# Mutations in a nanobody against thioredoxin-dependent peroxiredoxin

The target is thioredoxin-dependent peroxiredoxin, and the binder is a nanobody. Residues are numbered sequentially along each chain shown.

Target sequence: MLKVGSELPDIETIDHNGNKINLRDFIGKPTVIYFYPMDDTPGCTKEACSFRDNIDKFKGVNIVGVSTQGVESHQKFIKKYNLNFTLIADKDKKVCKKFGVLKPSGFAKRTTFIFDEKGILRFVFPEVNPEGHAEEVLDKLKELKLLKS

Starting design: QVQLQESGGGLVQAGGSLRLSCAASGRSISTYDMGWFRQAPGKEREFVATIIAGSDFAYYTDSVKGRFTISRDNAKNTVYLQMNSLKPDDTAVYYCAAKRPPYDDPFDVEEADYWGQGTQVTVSS

Predicted starting complex, target first:
Amino acid sequence: MLKVGSELPDIETIDHNGNKINLRDFIGKPTVIYFYPMDDTPGCTKEACSFRDNIDKFKGVNIVGVSTQGVESHQKFIKKYNLNFTLIADKDKKVCKKFGVLKPSGFAKRTTFIFDEKGILRFVFPEVNPEGHAEEVLDKLKELKLLKS
Amino acid sequence: QVQLQESGGGLVQAGGSLRLSCAASGRSISTYDMGWFRQAPGKEREFVATIIAGSDFAYYTDSVKGRFTISRDNAKNTVYLQMNSLKPDDTAVYYCAAKRPPYDDPFDVEEADYWGQGTQVTVSS
């Protein structure tokens, strides 16, 4: 698993619109990267909807969800629940492997990483309960002084 | 503590069906996420299906979706895997597993707390 103090990996990937992006494009703002097993499951839906409902509280922070499903699956998930943040389509599993969260089953382990504005890993939630997770992340961002007033 | 025992494996021709059972003892399965996994010779154990605690909501790996159905009977403390339209690639030892706390997600091999002994399924071409 990627360790505190590590740099945001230099990885090219694809967002939920099919656009090529690099993870380092998020440098400049604190970034929350949360990994989830699968689109449109009860736990993953709770987690995504919690971030959606609290998005205004994450001012100046990037919120990025990652799973191993493709763009089409993410588009359906976004449309179904009116999600309002970036999802990464990690079909080739490179992002999950680099973060050390790819399970043998091919699903991502539910794990959340907090990077500061310089792209340095500050905190890891190694085993996430989807219930109440967005609030948990907000509290940690405040503790780390990564939220703007 | 929960103990799990699978049954119902055997030899079947491609296109056939089998129903696996996983009898649980020690504790009610109603408080666990329950799963089926499989391991082909020389391969890693892989996820097949999860049924979440307290409901009939279920998840499947892509290769079995539409062909396999996981279900549970809380009164019998038993989980089932109905396997239809079997293919030679479905040949494996099938394992039942249980996980707590239930997070309402598909769980993987590393997350399982309890395992059964396994039952062999062989699909001939």
């Amino acid at each position: 698993m990627l360790k505190v103090g590590s740099e945001l990996p230099d990885i090219e990937t694809i967002d939920h619109n099919g656009n090529k992006i690099n993870l380092r494009d998020f440098i400049g703002k604190p970034t929350v990267i949360y990994f989830y097993p699968m689109d449109d499951t009860p736990g993953c839906t709770k987690e995504a909807c919690s971030f959606r409902d609290n998005i205004d509280k994450f001012k100046g922070v990037n919120i990025v969800g990652v799973s191993t499903q493709g763009v089409e699956s993410h588009q359906k998930f976004i449309k179904k629940y009116n999600l309002n943040f970036t999802l990464i389509a990690d079909k080739d599993k490179k992002v999950c492997k680099k973060f050390g969260v790819l399970k043998p089953s091919g699903f991502a382990k539910r794990t959340t990483f907090i990077f500061d504005e310089k792209g340095i890993l500050r905190f890891v939630f190694p085993e996430v309960n989807p219930e109440g997770h967005a609030e948990e992340v907000l509290d940690k961002l405040k503790e780390l002084k990564l939220l703007k007033s | 503590q929960v103990q799990l025992q699978e049954s119902g494996g055997g030899l079947v021709q491609a296109g056939g069906s089998l129903r696996l059972s996983c009898a649980a003892s020690g504790r009610s399965i109603s408080t666990y996420d329950m799963g089926w996994f499989r391991q082909a010779p020389g391969k890693e154990r892989e996820f097949v299906a999860t049924i979440i605690a307290g409901s009939d909501f279920a998840y499947y790996t892509d290769s079995v979706k539409g062909r396999f159905t996981i279900s549970r009977d809380n009164a019998k403390n038993t989980v089932y895997l109905q396997m239809n339209s079997l293919k030679p690639d479905d040949t494996a030892v099938y394992y039942c597993a249980a996980k707590r706390p239930p997070y309402d997600d598909p769980f993987d091999v590393e997350e399982a707390d309890y395992w059964g002994q396994g039952t062999q399924v062989t699909v001939s071409s």

No binder described here has been made or tested; the structures and the effects on binding are all computed predictions.

## 1. D108I

From what the model says, D108I likely diminishes binding, and by a large margin. The starting design remains the parent. Asp108 sits in the binder's CDR3, where it packs against target Lys103, Pro104 and Ser105 and hydrogen-bonds to both the backbone and the side chain of Ser105. With Ile108 the model finds no reliable placement. A plausible reason is that a greasy side chain can neither form those hydrogen bonds nor offer a charge near a lysine.

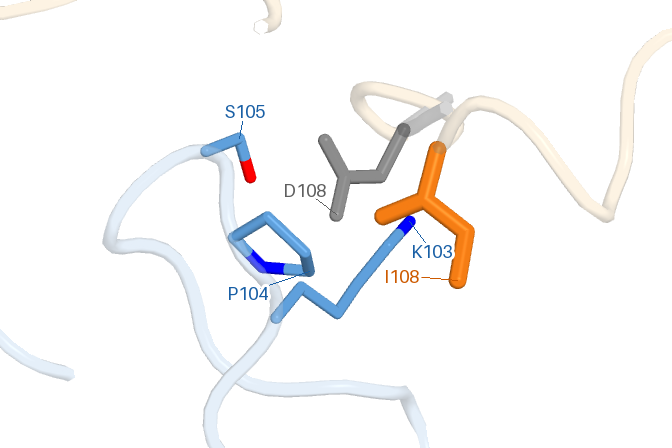
Close-up of D108I with target Lys103, Pro104 and Ser105; the old side chain is gray, the new one orange and the target's residues blue. In every panel, a dashed line is a polar contact in that particular model; the discussion ignores those that don't recur across predictions.

## 2. E110R

Judged against the parent, still the starting design, E110R is predicted to confer diminished binding to the target. The mutation is dropped. Glu110, also in CDR3, only grazes target Pro104, so little direct contact is at stake. The Arg110 variant nonetheless has no trustworthy pose. Swapping a negative charge for a positive one close to target Lys103 may introduce repulsion.

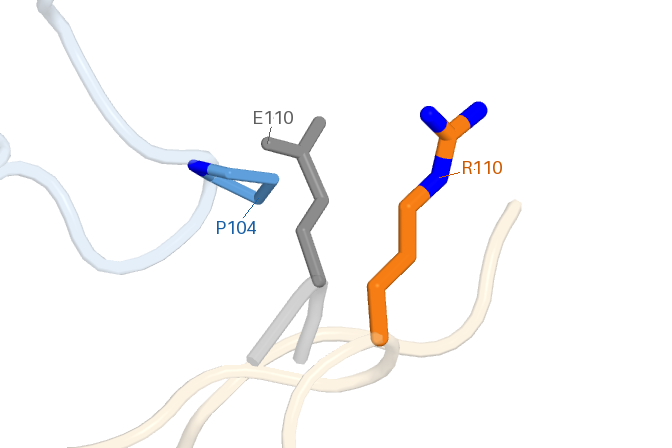
Close-up of E110R in the binder, with target Pro104.

## 3. D108E

With D108E, this binder is predicted to grip the target better, and the design becomes the new parent. Glu108 keeps everything Asp108 had: the packing on target Lys103, Pro104 and Ser105, and both hydrogen bonds to Ser105. It adds a salt bridge with Lys103, while the binder's Glu111 gives up its own bridge to that lysine. The longer acidic side chain probably reaches the lysine more easily. Elsewhere, the binder's Asp104 gains a hydrogen bond to target Thr41, and its Asp62 a salt bridge with target Lys93.

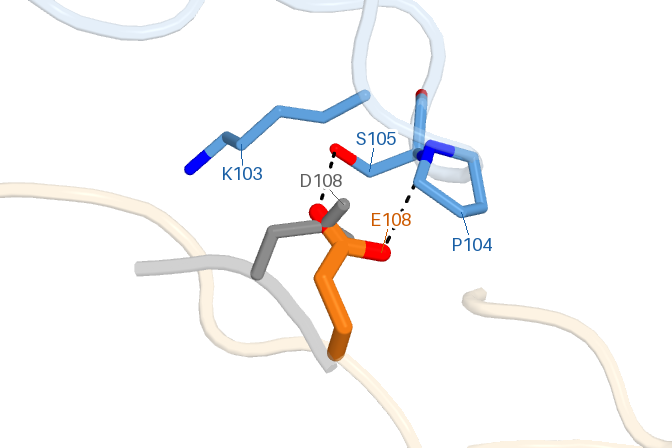
Close-up of D108E in the binder, with target Lys103, Pro104 and Ser105.

## 4. F57H + Y59W

Introducing F57H + Y59W into the binder is predicted to lower its affinity for the target greatly, so the D108E design stays the parent. Both positions are in CDR2. Phe57 packs on target Met38 and Thr41; His57 exchanges this for a hydrogen bond to the backbone of target Asp40. Trp59 keeps the Met38 and Thr41 packing of Tyr59 but loses Phe107. Binder Asp104 also loses contacts with target Thr41, Gly43 and Arg110. A more polar ring at 57 may suit this greasy patch poorly, but the pair does not show which mutation does the harm.

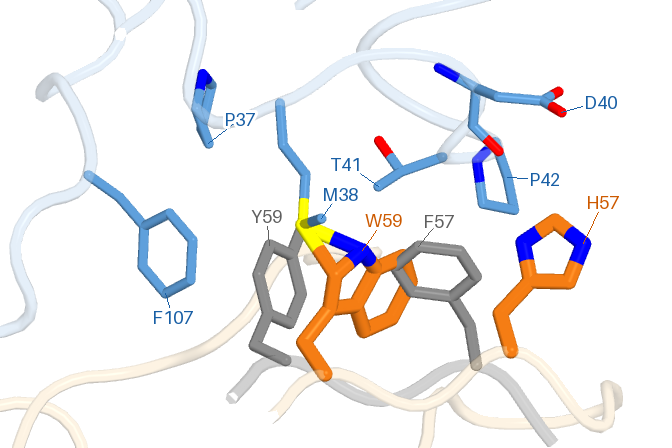
Close-up of F57H + Y59W in the binder, with target Pro37, Met38, Asp40, Thr41, Pro42 and Phe107.

## 5. K99R

Per the model, K99R probably impairs recognition of the target, and the parent is unchanged. Residue 99 lies in CDR3 and has no steady contact with the target as either Lys or Arg. Both side chains are positively charged, so any effect is presumably indirect. Some packing does disappear elsewhere: binder Phe47 from target Ser105, Phe57 from Met38 and Tyr59 from Phe107. Why this swap should cause those losses is not clear from the contacts.

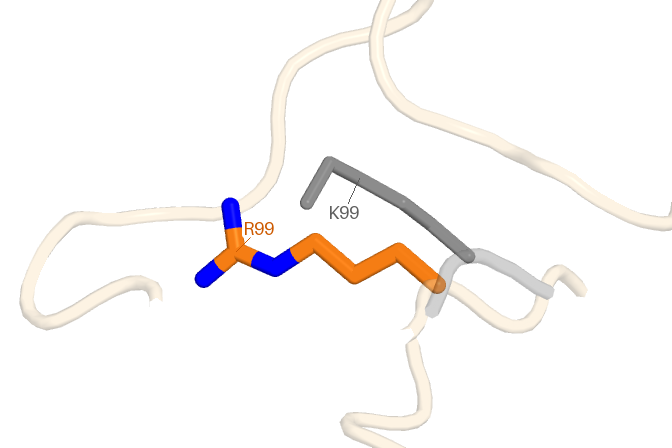
Close-up of K99R in the binder, with no target residue close enough to be drawn.

## 6. E108W

From what the model says, E108W likely diminishes binding, again by a large margin, and the parent keeps Glu108. That residue packs on target Lys103, Pro104 and Ser105, bridges to Lys103 and hydrogen-bonds to Ser105. The Trp108 variant has no dependable pose from which to read contacts. Trp is large and uncharged, so it probably cannot replace an acid beside this lysine.

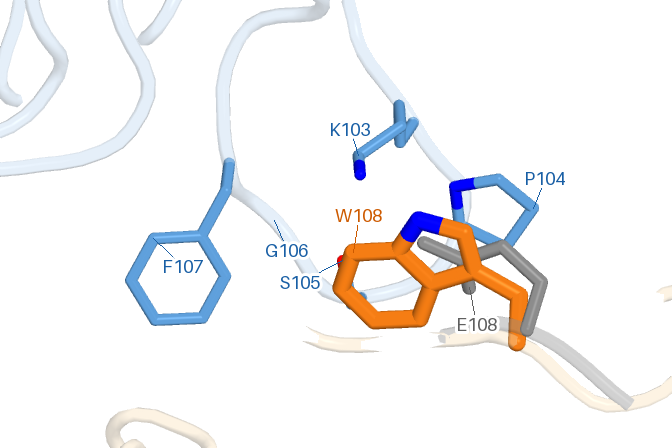
Close-up of E108W in the binder, laid onto the earlier design's pose, with target Lys103, Pro104, Ser105, Gly106 and Phe107.

## 7. D104S

Judged against the parent, D104S is predicted to confer diminished binding to the target, and it is not kept. In CDR3, Asp104 hydrogen-bonds through its side chain to target Thr41 and to the backbone of target Gly43, while its own backbone hydrogen-bonds to target Arg110. It also packs on Pro42 and Gly43. Ser104 retains only the Pro42 packing. Ser is polar but shorter and uncharged, which may be why it fails to hold this network. New packing by binder Tyr103 on target Asn129 and Pro130 does not make up the difference.

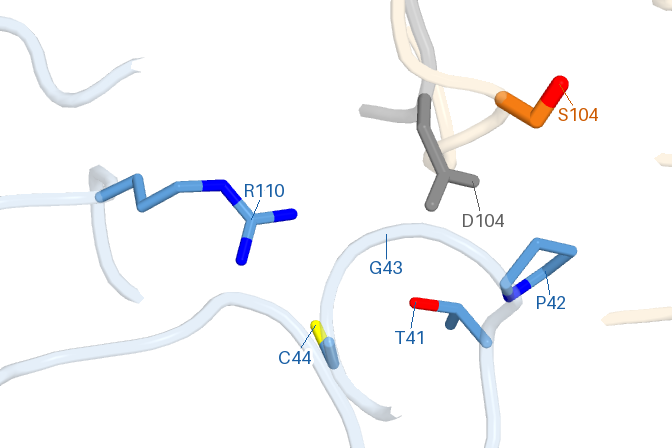
Close-up of D104S in the binder, with target Thr41, Pro42, Gly43, Cys44 and Arg110.

## 8. P106Y

With P106Y, this binder is predicted to grip the target much worse, and the parent stands. Pro106, in CDR3, packs on target Phe107, and its backbone hydrogen-bonds to target Lys103. For Tyr106 the model gives no pose worth interpreting. The much bulkier side chain may not fit where the compact proline does.

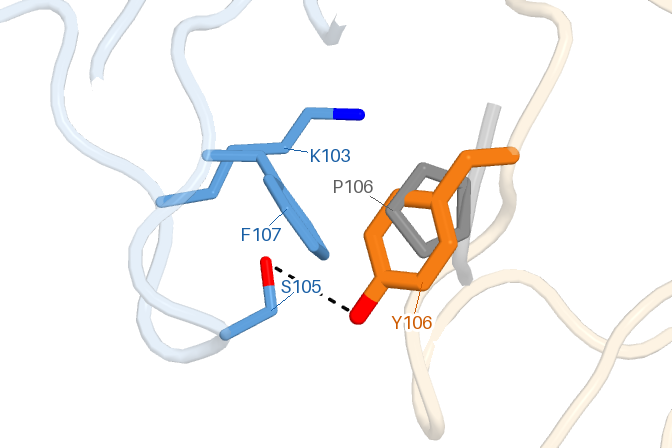
Close-up of P106Y in the binder, with target Lys103, Ser105 and Phe107.

## 9. Y59F

Introducing Y59F into the binder is predicted to keep its affinity for the target about level. With no gain, the parent retains Tyr59. In CDR2, Tyr59 packs on target Met38, Thr41 and Phe107; Phe59 does the same and adds Pro37. The aromatic ring seems to do the work here, with the hydroxyl contributing little.

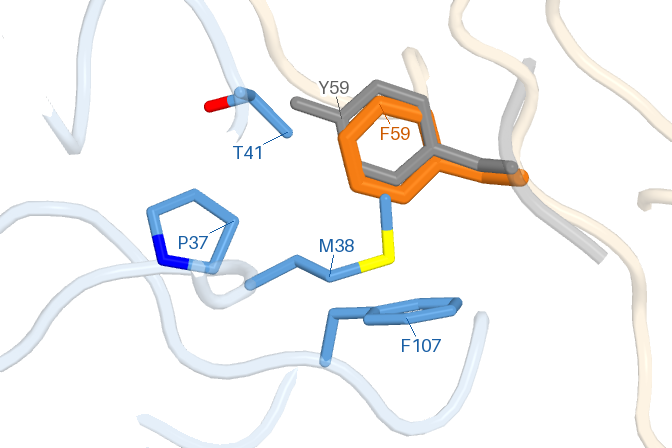
Close-up of Y59F in the binder, with target Pro37, Met38, Thr41 and Phe107.

## 10. P102R + D105S

Per the model, P102R + D105S probably enhances recognition of the target, and the design becomes the parent, carrying both mutations alongside D108E. Both are in CDR3. Pro102 has no steady target contact, whereas Arg102 forms a salt bridge with target Glu127, a natural match of opposite charges. Asp105 gives up its packing on target Pro37 and its salt bridge with target Arg110; Ser105 hydrogen-bonds to target Lys103 instead. Binder Tyr103 also packs on target Val128, Asn129 and Pro130. The two mutations arrive together, so their shares of the gain are unknown.

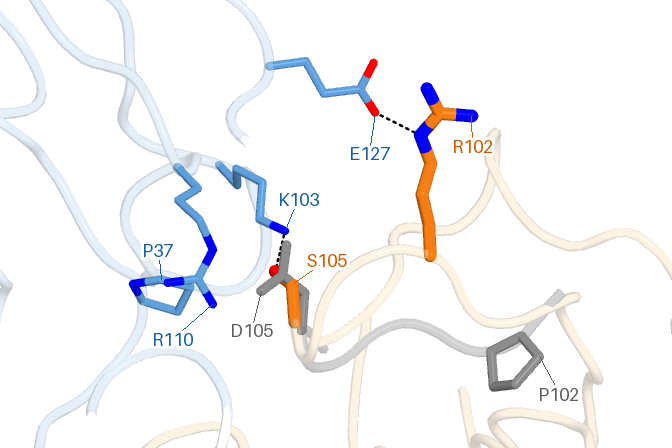
Close-up of P102R + D105S in the binder, with target Pro37, Lys103, Arg110 and Glu127.

## 11. Y103L

From what the model says, Y103L likely diminishes binding, so the parent keeps Tyr103. This CDR3 residue packs on target Val128, Asn129 and Pro130, and its backbone hydrogen-bonds to target Arg110. Leu103 still packs on Val128 and Asn129 but loses Pro130 and the backbone hydrogen bond. Leu is greasy but has no aromatic ring, and probably covers less of this surface.

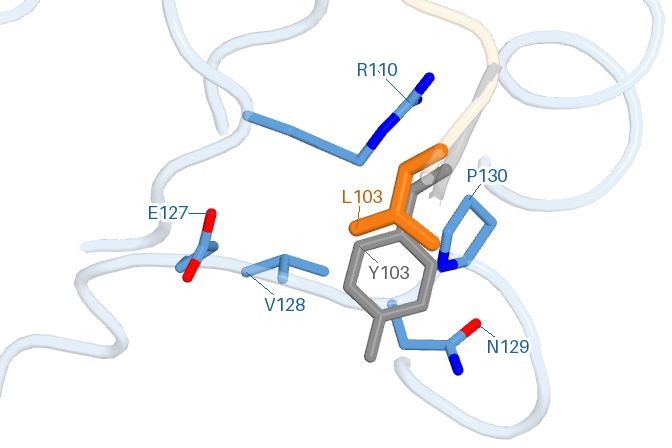
Close-up of Y103L in the binder, with target Arg110, Glu127, Val128, Asn129 and Pro130.

## 12. Y59W + S105R

Judged against the parent, Y59W + S105R is predicted to confer strongly diminished binding to the target, and neither mutation is retained. Tyr59 packs on target Met38, Thr41 and Phe107, and binder Ser105 hydrogen-bonds to target Lys103. The double variant lacks a credible pose. Arg105 would bring positive charge towards that lysine, a possible source of repulsion, but the larger ring at 59 could equally be at fault.

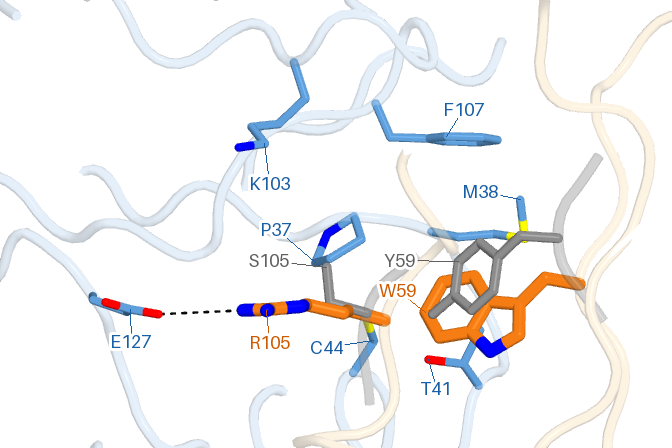
Close-up of Y59W + S105R in the binder, with target Pro37, Met38, Thr41, Cys44, Lys103, Phe107 and Glu127.

## 13. S105H

With S105H, this binder is predicted to grip the target much worse, and the parent keeps Ser105. Yet His105 preserves the hydrogen bond to target Lys103 and even adds packing on target Pro37. The only listed loss is the packing of binder Arg102 on target Glu127. These contacts do not explain so large a drop.

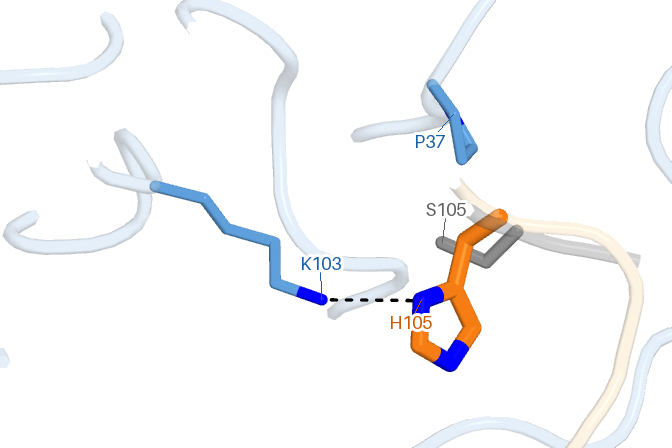
Close-up of S105H in the binder, with target Pro37 and Lys103.

## 14. K99R

Introducing K99R into the current parent is predicted to raise its affinity for the target, and this design becomes the new parent. The same mutation is predicted to be harmful in the earlier D108E background. Residue 99 again touches nothing on the target, before or after. Elsewhere, binder Glu110 gains a salt bridge with target Lys103 and Pro106 packs on target Pro37, while Phe47 loses Phe107 and the Pro106 backbone loses its hydrogen bond to Lys103. The benefit is presumably indirect and dependent on the surrounding sequence.

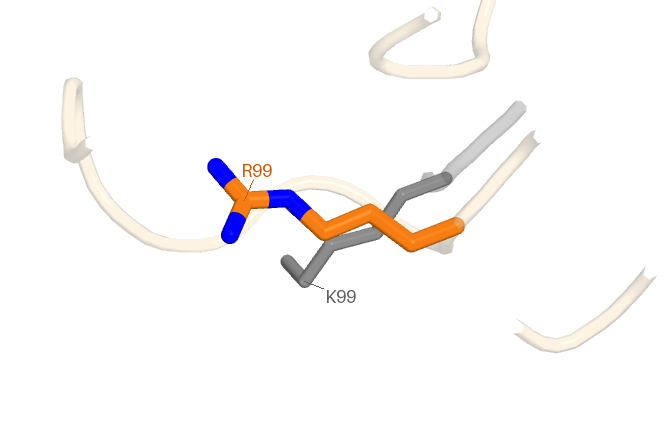
Close-up of K99R in the binder, with no target residue close enough to be drawn.

## 15. D104L + E108S

Per the model, D104L + E108S probably impairs recognition of the target severely, and the parent is unchanged. Asp104 hydrogen-bonds to target Thr41 and Gly43, and Glu108 to target Ser105. The double variant yields no secure pose. Both mutations remove an acid, which likely weakens the polar contacts, though their separate effects cannot be told apart.

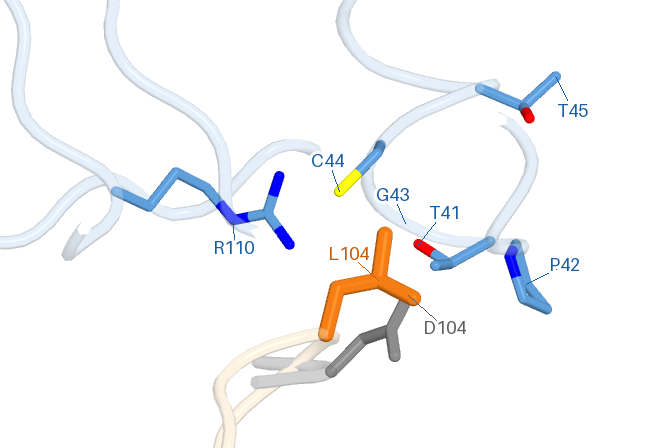
Close-up of D104L in the binder, laid onto the earlier design's pose, with target Thr41, Pro42, Gly43, Cys44, Thr45 and Arg110.

## 16. F57Y

From what the model says, F57Y likely diminishes binding, and Phe57 stays in the parent. Both Phe57 and Tyr57 pack on target Met38, Thr41 and Pro42, so the contacts themselves do not account for the result. One possibility is that the added hydroxyl is poorly accommodated in a largely greasy setting.

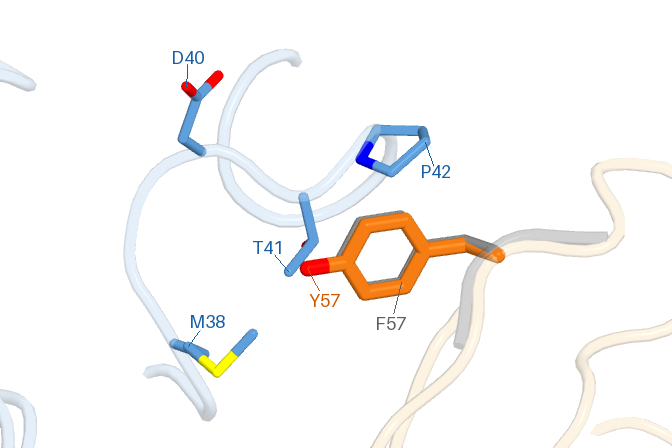
Close-up of F57Y in the binder, with target Met38, Asp40, Thr41 and Pro42.

## 17. Y59F + E108R

Judged against the parent, Y59F + E108R is predicted to confer much weaker binding to the target, and it is set aside. Tyr59 packs on target Pro37, Met38, Thr41 and Phe107, while Glu108 packs on Lys103 and hydrogen-bonds to Ser105. No usable pose emerges for the pair. Y59F alone is predicted to be neutral in an earlier parent, so suspicion falls on E108R, which sets a positive charge against target Lys103. The pair alone does not prove it.

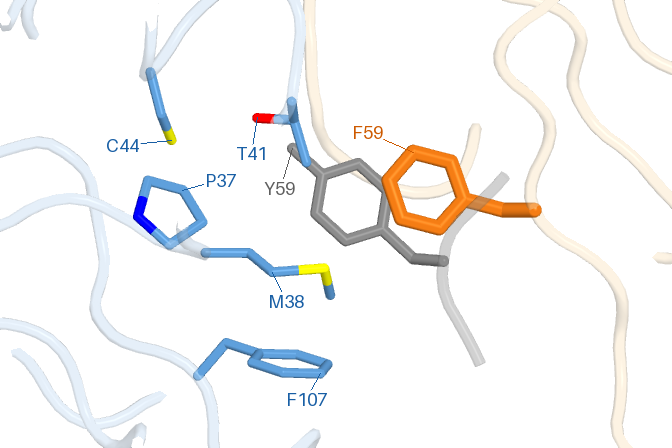
Close-up of Y59F in the binder, with target Pro37, Met38, Thr41, Cys44 and Phe107.

## The final design

The best design overall is the one reached with the second K99R. It carries K99R + P102R + D105S + D108E and is predicted to bind far better than the starting design.

Final design: QVQLQESGGGLVQAGGSLRLSCAASGRSISTYDMGWFRQAPGKEREFVATIIAGSDFAYYTDSVKGRFTISRDNAKNTVYLQMNSLKPDDTAVYYCAARRPRYDSPFEVEEADYWGQGTQVTVSS

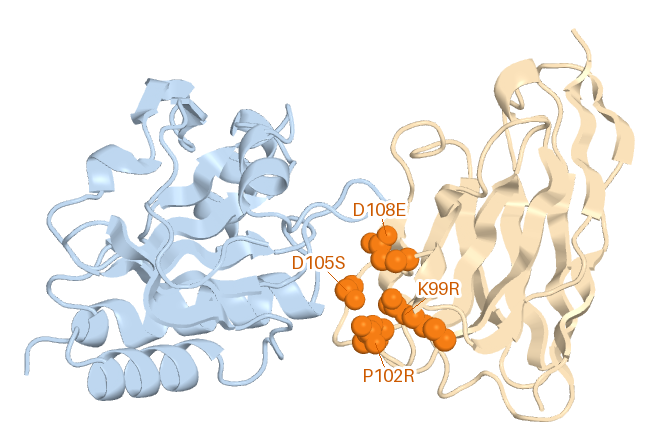
The whole final complex, with the target pale blue, the binder pale orange and the side chains that differ from the start shown as orange spheres.

## What this target wants from a binder

The predictions favor an acid at binder position 108, facing target Lys103 and Ser105. Glu is preferred to Asp, while Ile and Trp are strongly disfavored; Ser and Arg also fare badly, though only in pairs. Asp104 appears valuable for its hydrogen bonds to target Thr41 and Gly43, and Ser is a poor substitute. At position 110 an acid is favored over Arg.

Around target Met38 and Thr41, the predictions favor aromatic side chains from CDR2. Position 57 does best as Phe, since even Tyr costs something. Position 59 accepts Tyr or Phe, while Trp appears only in failing pairs and remains unresolved. Tyr103 suits the stretch from target Val128 to Pro130 better than Leu does, and compact Pro106 is much preferred to Tyr near target Phe107.

Arg102, opposite target Glu127, and Ser105, near target Lys103, are favored as a pair, without proof that each helps alone. His at 105 is best avoided, for reasons the contacts leave open. Arg99 is favored only in the later background, a reminder that a mutation's predicted value can depend on the rest of the design.